# Shaping a minibinder for MKRN2 opposite strand, tandem duplicate 2

How can one small protein complement both acidic, glycine-containing loops and a helical surface that mixes hydrophobic and charged side chains? That is the problem posed by this site on MKRN2 opposite strand, tandem duplicate 2, from Clupeocephala.

Target sequence: MDSKNVIKVSHCQKDIFCFFVPKECPECGMSIRGCRLEEAPISIPNPFSNGHKTPCCFLVAPAEENTHREFDGGTDLHTGITDTNGVVFNYTKTGVRRDQRGWERCISVPLVQPDMFNLLNQWDQYLHKFSGAELWDPAYKKFDEETHNCYNYSLMFINCILATQRRNPLTKDQFTQSFVLPRIKRACKYTTLCKDISKKQFFIVERLMRESEKDRGEA

Starting binder: MLKLEEIKKKLPKKIEKLEKKDKEKYSSPIKNILLFDRTGAALVYFENGDQEFWLINGHPAPI

The predicted pose of the binder on its target:
Amino acid sequence: MDSKNVIKVSHCQKDIFCFFVPKECPECGMSIRGCRLEEAPISIPNPFSNGHKTPCCFLVAPAEENTHREFDGGTDLHTGITDTNGVVFNYTKTGVRRDQRGWERCISVPLVQPDMFNLLNQWDQYLHKFSGAELWDPAYKKFDEETHNCYNYSLMFINCILATQRRNPLTKDQFTQSFVLPRIKRACKYTTLCKDISKKQFFIVERLMRESEKDRGEA
Amino acid sequence: MLKLEEIKKKLPKKIEKLEKKDKEKYSSPIKNILLFDRTGAALVYFENGDQEFWLINGHPAPI
């Protein structure tokens, strides 16, 4: 949310991805900064946010063993839930942590609509009570990478919230397919794009689609 | 996290499912797979340079 923005500039039948509009088109050499363009430059949506500023959200970050702390697609995930103050409740091998920092660049999935005032008033109470259950005490049950981990904790809480709203629970496959994988895919593509732009100043793609097609893919 | 050769050795049925899904959906052979324990998803790398996130028992991720 507070990092460099990726911009798409369309010129020479190409889409040019960059951090800043270049003075000259890297393909044809013609001036484009300060020139009238057929299509205005477009900001590419940033899939990352500061999780501490997104209350009542499900958060996804790279697992802590990722020394580069990047969404490169090659590391497993760590997940948590923000309370109304942006404190991240997350289940680890040593129990539930309440992080006030460390989630400044992550994926945020909103769990509460702004007009759900009753739920918002009770959110912190639900999260504290859920987090205090014996299930999350390492003396009672061991952390397991497949069946009893941060993702199970987060999804089980989400399903508890759904139950208070008289809604059916989501299976892990359903939640992953609908809310997690699309966002991870966008984040990985964005991260790769930023790396390519940083290395080469540009990332350039041929434009083969006709003008005004609304179904063109995202960057 | 497991790579393709480790997955073939330890979880051959999961590889078989992914290869069947590849034949049904995509024309490019699978180059490599990373399997994620927590989500049950796979990051699939194809020989043509594409990559996709799949649930082994589900549908390809939407765009």
């Amino acid at each position: 949310m507070d990092s460099k923005n990726v911009i798409k500039v369309s010129h020479c039948q190409k889409d040019i991805f960059c951090f800043f509009v270049p003075k000259e088109c890297p393909e044809c050499g013609m001036s484009i900064r300060g020139c009238r363009l057929e299509e205005a430059p477009i900001s590419i949506p940033n899939p990352f946010s500061n999780g501490h500023k997104t209350p009542c959200c499900f958060l996804v970050a790279p697992a802590e063993e990722n020394t580069h702390r990047e969404f490169d697609g090659g590391t497993d995930l760590h997940t948590g839930i923000t309370d109304t103050n942006g404190v991240v409740f997350n289940y680890t091998k040593t129990g539930v942590r309440r992080d006030q920092r460390g989630w400044e660049r992550c994926i945020s999935v909103p769990l509460v609509q702004p007009d759900m005032f009753n739920l918002l008033n009770q959110w912190d109470q639900y999260l504290h009570k859920f987090s205090g259950a014996e299930l999350w005490d390492p003396a009672y049950k061991k952390f397991d990478e497949e069946t009893h981990n941060c993702y199970n904790y987060s999804l089980m809480f989400i399903n508890c919230i759904l139950a208070t709203q008289r809604r059916n629970p989501l299976t892990k496959d359903q939640f992953t397919q609908s809310f997690v994988l699309p966002r991870i895919k966008r984040a990985c593509k964005y991260t790769t794009l930023c790396k390519d732009i940083s290395k080469k100043q540009f990332f350039i793609v041929e434009r083969l689609m006709r003008e005004s097609e609304k179904d063109r893919g995202e960057a | 996290m497991l790579k393709l050769e480790e997955i073939k050795k330890k979880l051959p049925k999961k590889i078989e499912k992914l290869e069947k899904k590849d034949k049904e959906k995509y024309s490019s052979p699978i180059k490599n797979i990373l399997l994620f324990d927590r989500t049950g998803a796979a990051l699939v790398y194809f020989e043509n340079g594409d990559q996709e996130f799949w649930l082994i028992n589900g549908h390809p991720a939407p765009i």

All structures and binding effects here are computed, not measured. Each variant mutates the baseline, meaning the best binder so far.

## R to G at position 38, F to I at position 53

Problem: Binder R38 forms a salt bridge with target E145, while binder F53 lies against target L181, I184, K185 and C188. Would these mutations strengthen the grip?

Solution: No, the predicted grip weakens. No reliable pose emerges, and neither mutation can be blamed alone.

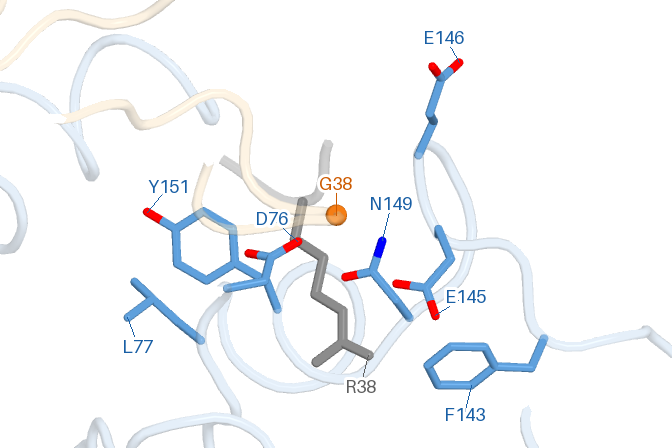
R to G at position 38, overlaid on the baseline pose, with the old side chain gray, the new residue orange and target residues, including D76 and E145, blue. The close-ups each come from a single predicted structure, whose polar contacts are dashed; some don't hold up in repeat predictions, and the text doesn't count them.

## R to K at position 38, P to Q at position 60

Problem: Binder R38 also hydrogen-bonds to target L77's backbone; binder P60 grazes target Q177. Would this variant lose grip?

Solution: Yes, its predicted grip loosens greatly, with no dependable pose. Positive charge alone may not replace arginine, though losing proline could also matter.

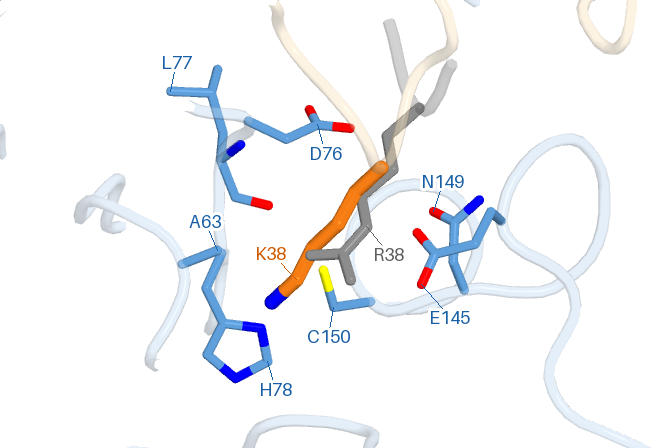
R to K at position 38, overlaid on the baseline pose near target L77 and E145.

## D to E at position 37

Problem: Binder D37 touches target E145 and E146. Predict the consequence for engagement.

Solution: Probably no change. Glutamate remains near both acids, so any repulsion presumably persists.

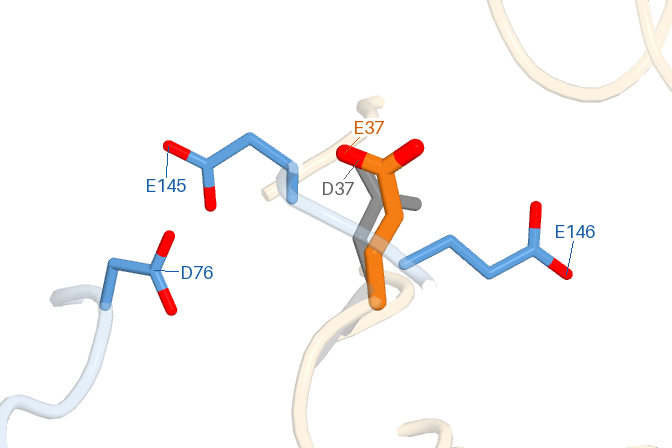
D to E at position 37, beside target E145 and E146.

## D to E at position 37, L to T at position 55

Problem: Binder D37 adjoins those same acids, and binder L55 contacts target D173 and L181. Can this pair be regarded as beneficial?

Solution: Yes, it is predicted to help, and becomes the baseline. Binder T55 hydrogen-bonds to target D173, and binder E37's backbone to target K172. Since E37 alone changes little, threonine probably drives the gain, perhaps by suiting its polar surroundings.

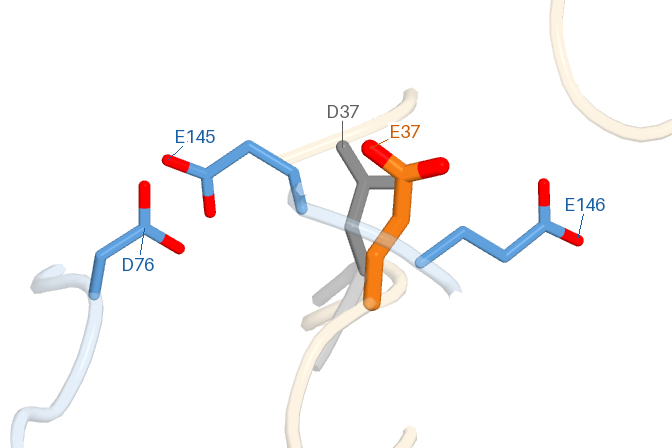
D to E at position 37, with target D76, E145 and E146.

## L to Y at position 11, A to I at position 41, L to T at position 43

Problem: Binder L11 has no stable contact, A41 grazes target T176 and L181, and binder L43 brushes target G73. What is the expected affinity change?

Solution: A predicted increase, and all three carry forward. Tyrosine hydrogen-bonds to target E146, isoleucine rests against target T176 and L181, and threonine hydrogen-bonds to target G73's backbone. Fuller packing and new hydroxyl groups may both contribute.

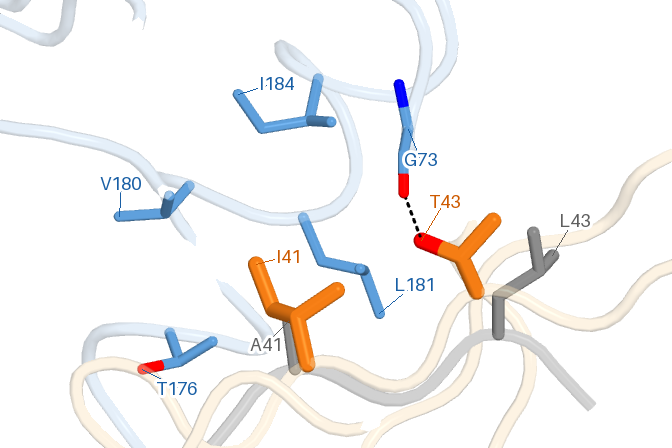
A to I at position 41 and L to T at position 43, near target G73, T176 and L181.

## F to T at position 36, R to L at position 38, T to M at position 39

Problem: On the binder, F36 covers target G73 through D76, R38 pairs with target D76 and E145, and T39 touches target Y151. Do these mutations compromise recognition?

Solution: Yes, modelled recognition suffers. Methionine reaches target V60, L77 and V180, but this apparently cannot offset the lost aromatic packing and salt bridges.

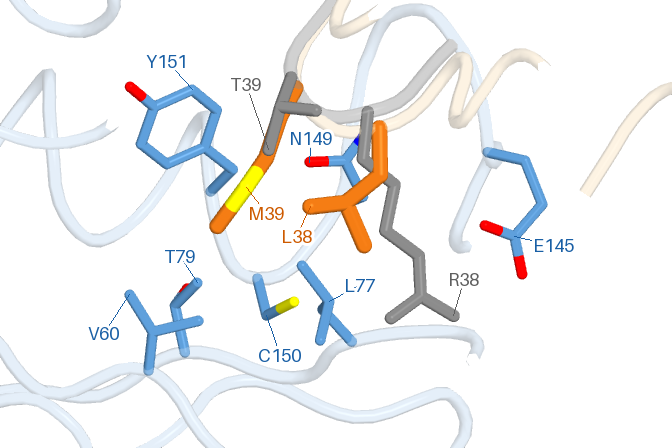
R to L at position 38 and T to M at position 39, near target L77 and Y151.

## I to V at position 63

Problem: Binder I63 only brushes target K185. Would valine strengthen the grip?

Solution: No, predicted binding stays roughly level. Valine makes no lasting contact, suggesting this terminal residue contributes little.

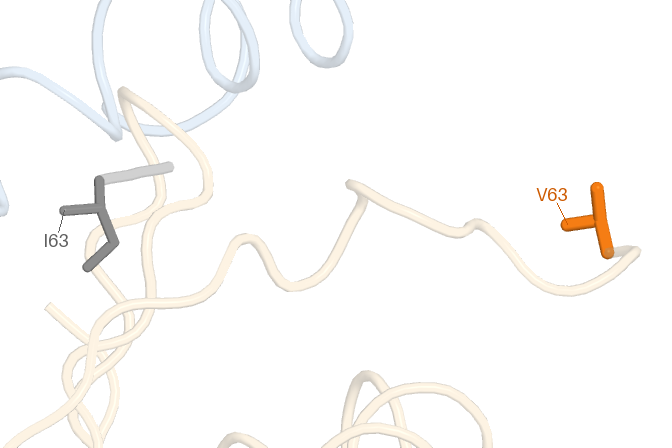
I to V at position 63, with the baseline overlaid on the new pose and no target residue nearby.

## R to D at position 38, F to I at position 53, P to I at position 62

Problem: On the binder, R38 pairs with target acids, F53 meets the helix around target I184, and P62 touches target P182. Would this variant lose grip?

Solution: Yes, its computed grip loosens sharply, leaving no trustworthy pose. Aspartate among acids plausibly causes repulsion, but its effect is not isolated.

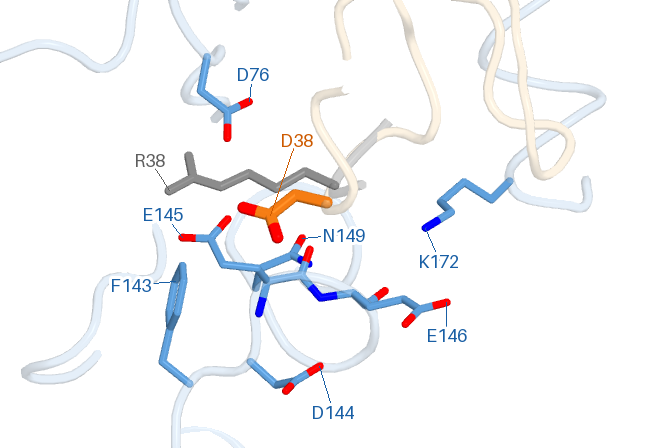
R to D at position 38, overlaid on the baseline pose near target D76 and E145.

## F to S at position 36, R to F at position 38, T to G at position 39

Problem: Binder F36, R38 and T39 contact target G74, E145 and Y151, respectively. Predict the consequence for engagement.

Solution: Probably much weaker engagement. No reliable pose results; removing packing and charge pairing together is a likely cause.

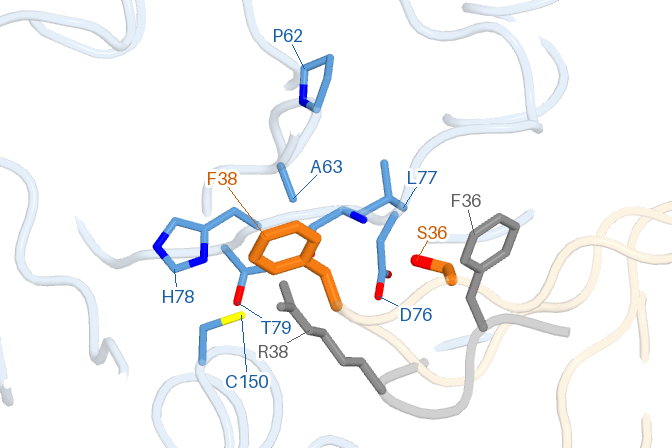
R to F at position 38 and F to S at position 36, overlaid on the baseline pose near target D76 and L77.

## A to K at position 61

Problem: Binder A61 touches target L181 and K185. Can lysine be regarded as beneficial?

Solution: No, it is predicted to be inconsequential. Lysine holds no stable contact, so alanine's packing seems dispensable.

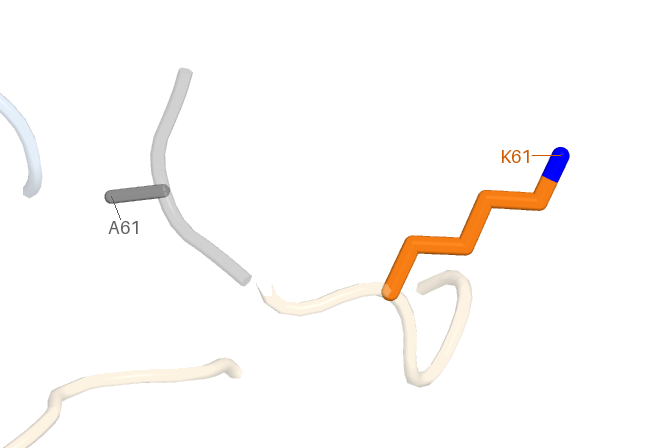
A to K at position 61, with the baseline overlaid on the new pose and no target residue nearby.

## E to F at position 37, R to Q at position 38, I to V at position 63

Problem: On the binder, E37 touches target E146, R38 bridges target D76 and E145, and I63 grazes target K185. What is the expected affinity change?

Solution: A predicted decrease. Phenylalanine still touches target E146 and glutamine hydrogen-bonds to target D76, but the salt bridges vanish, as does binder Y11's hydrogen bond. These losses may outweigh any relief from repulsion.

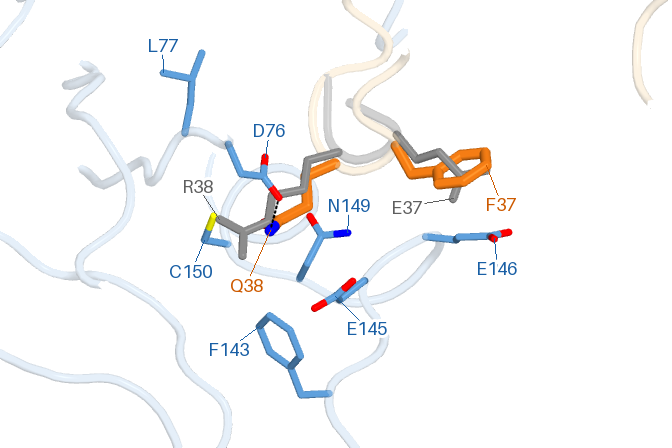
R to Q at position 38 and E to F at position 37, near target D76, E145 and E146.

## F to W at position 53

Problem: Binder F53 contacts target G73, L181, I184, K185 and C188. Does tryptophan compromise recognition?

Solution: No, predicted recognition is essentially unaffected. The larger ring meets target K185, C188 and K189, apparently trading one patch for another.

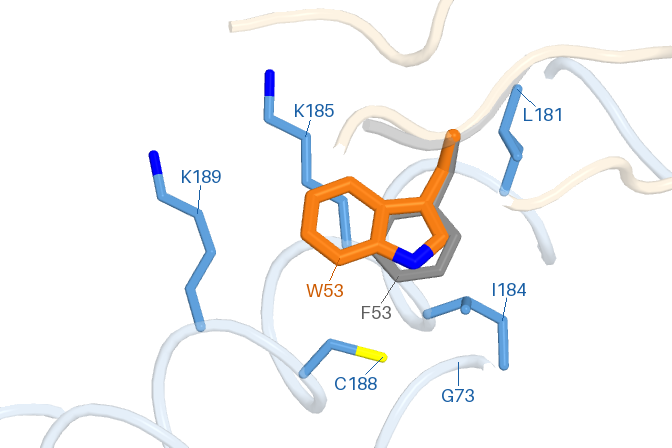
F to W at position 53, beside target K185, C188 and K189.

## F to M at position 53

Problem: Binder F53 spans target G73 and the helix around I184. Would methionine strengthen the grip?

Solution: No, modelled binding stays about the same. Methionine reaches the same residues, suggesting that hydrophobic packing here needs no ring.

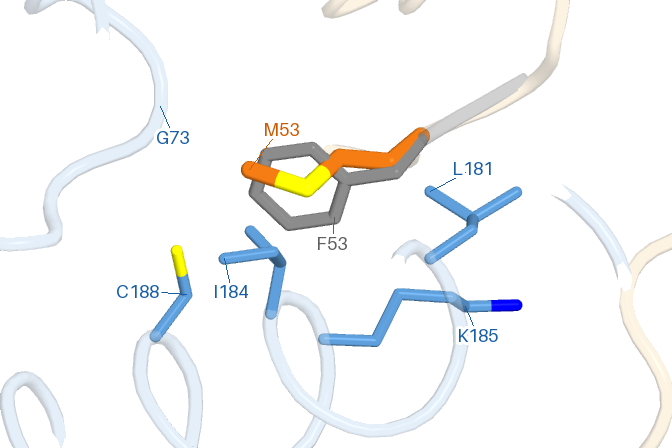
F to M at position 53, beside target G73, I184 and C188.

## R to G at position 38, T to S at position 39

Problem: Binder R38 pairs with target D76 and E145; binder T39 leans on target Y151. Would this variant lose grip?

Solution: Yes, its predicted grip loosens greatly, without a dependable pose. Losing arginine's contacts is a plausible cause, although serine may contribute.

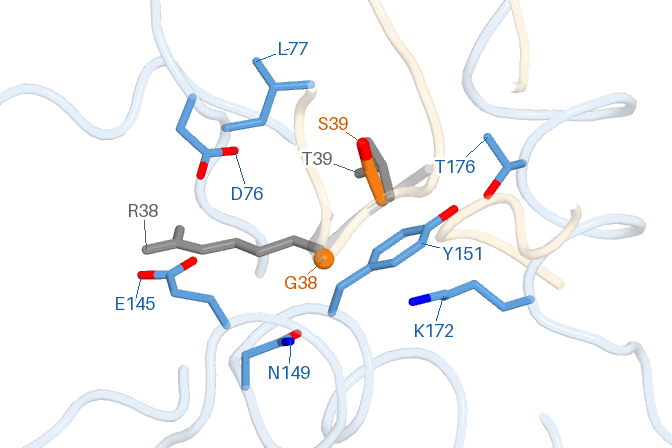
R to G at position 38 and T to S at position 39, overlaid on the baseline pose near target E145 and Y151.

## D to L at position 22

Problem: D22, in the binder's second helix, has no lasting target contact. Predict the consequence for engagement.

Solution: Probably much stronger engagement, and this becomes the baseline. Leucine also lacks stable contact, although binder T55 and N57 now touch target D173, and binder P62 meets target Q177. These contacts do not readily explain so large a gain; an effect on the binder's fold is possible.

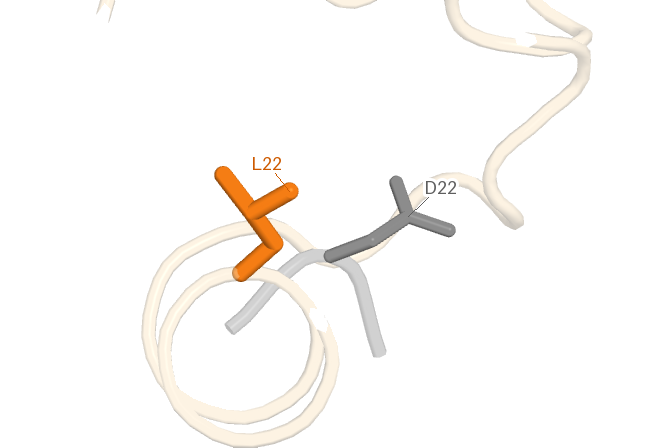
D to L at position 22, with no target residue nearby.

## T to D at position 55, P to T at position 60

Problem: Binder T55 touches target D173 and T176; binder P60's backbone hydrogen-bonds to target Q177. Can these mutations be regarded as beneficial?

Solution: No, their predicted effect is negligible. Aspartate now hydrogen-bonds to target Q177, perhaps offsetting lost contacts, while threonine only skims target L181 and K185.

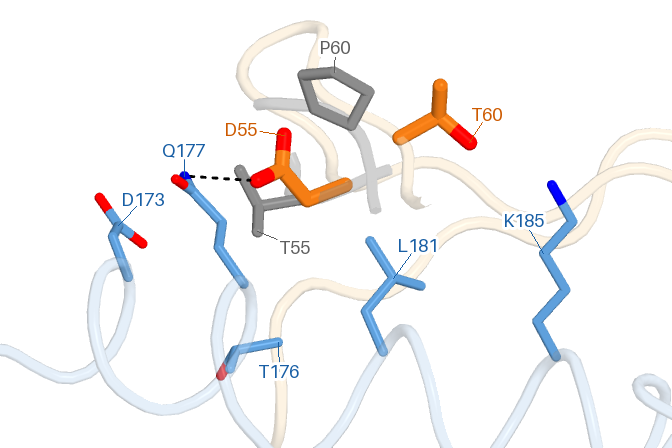
T to D at position 55 and P to T at position 60, near target D173, Q177 and L181.

## What this target wants

The best design, predicted to bind far better than the start, carries Y11, L22, E37, I41, T43 and T55.

Its sequence: MLKLEEIKKKYPKKIEKLEKKLKEKYSSPIKNILLFERTGIATVYFENGDQEFWTINGHPAPI

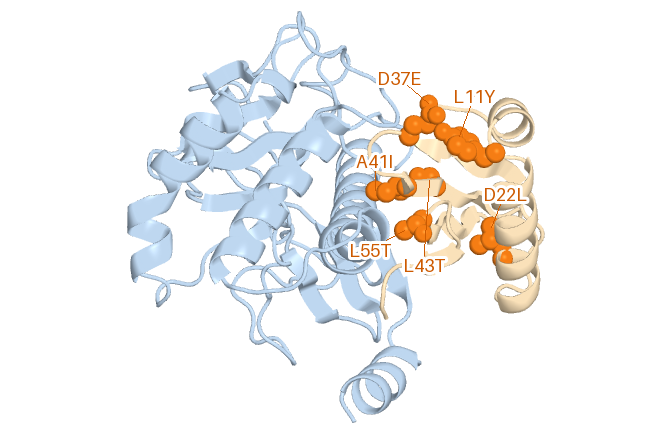
The whole complex, with the target pale blue, the binder pale orange and side chains differing from the start as orange spheres.

The predictions favor a binder loop with aromatic F36 over target G73 through D76, R38 reaching target E145 and the L77 backbone, and T39 against target Y151. Along the target's helical surface, they favor hydrophobic binder I41, a bulky nonpolar residue at 53 (F, M or W) and a small polar one at 55. Binder Y11 and T43 add hydrogen bonds, though their benefit is seen only together with I41. Leucine is strongly preferred to aspartate at binder position 22, apparently indirectly, while positions 61 and 63 tolerate the mutations tried.

Above all, the predictions discourage replacing binder R38. It is never mutated alone, but every variant lacking it fares worse, even when lysine preserves the charge.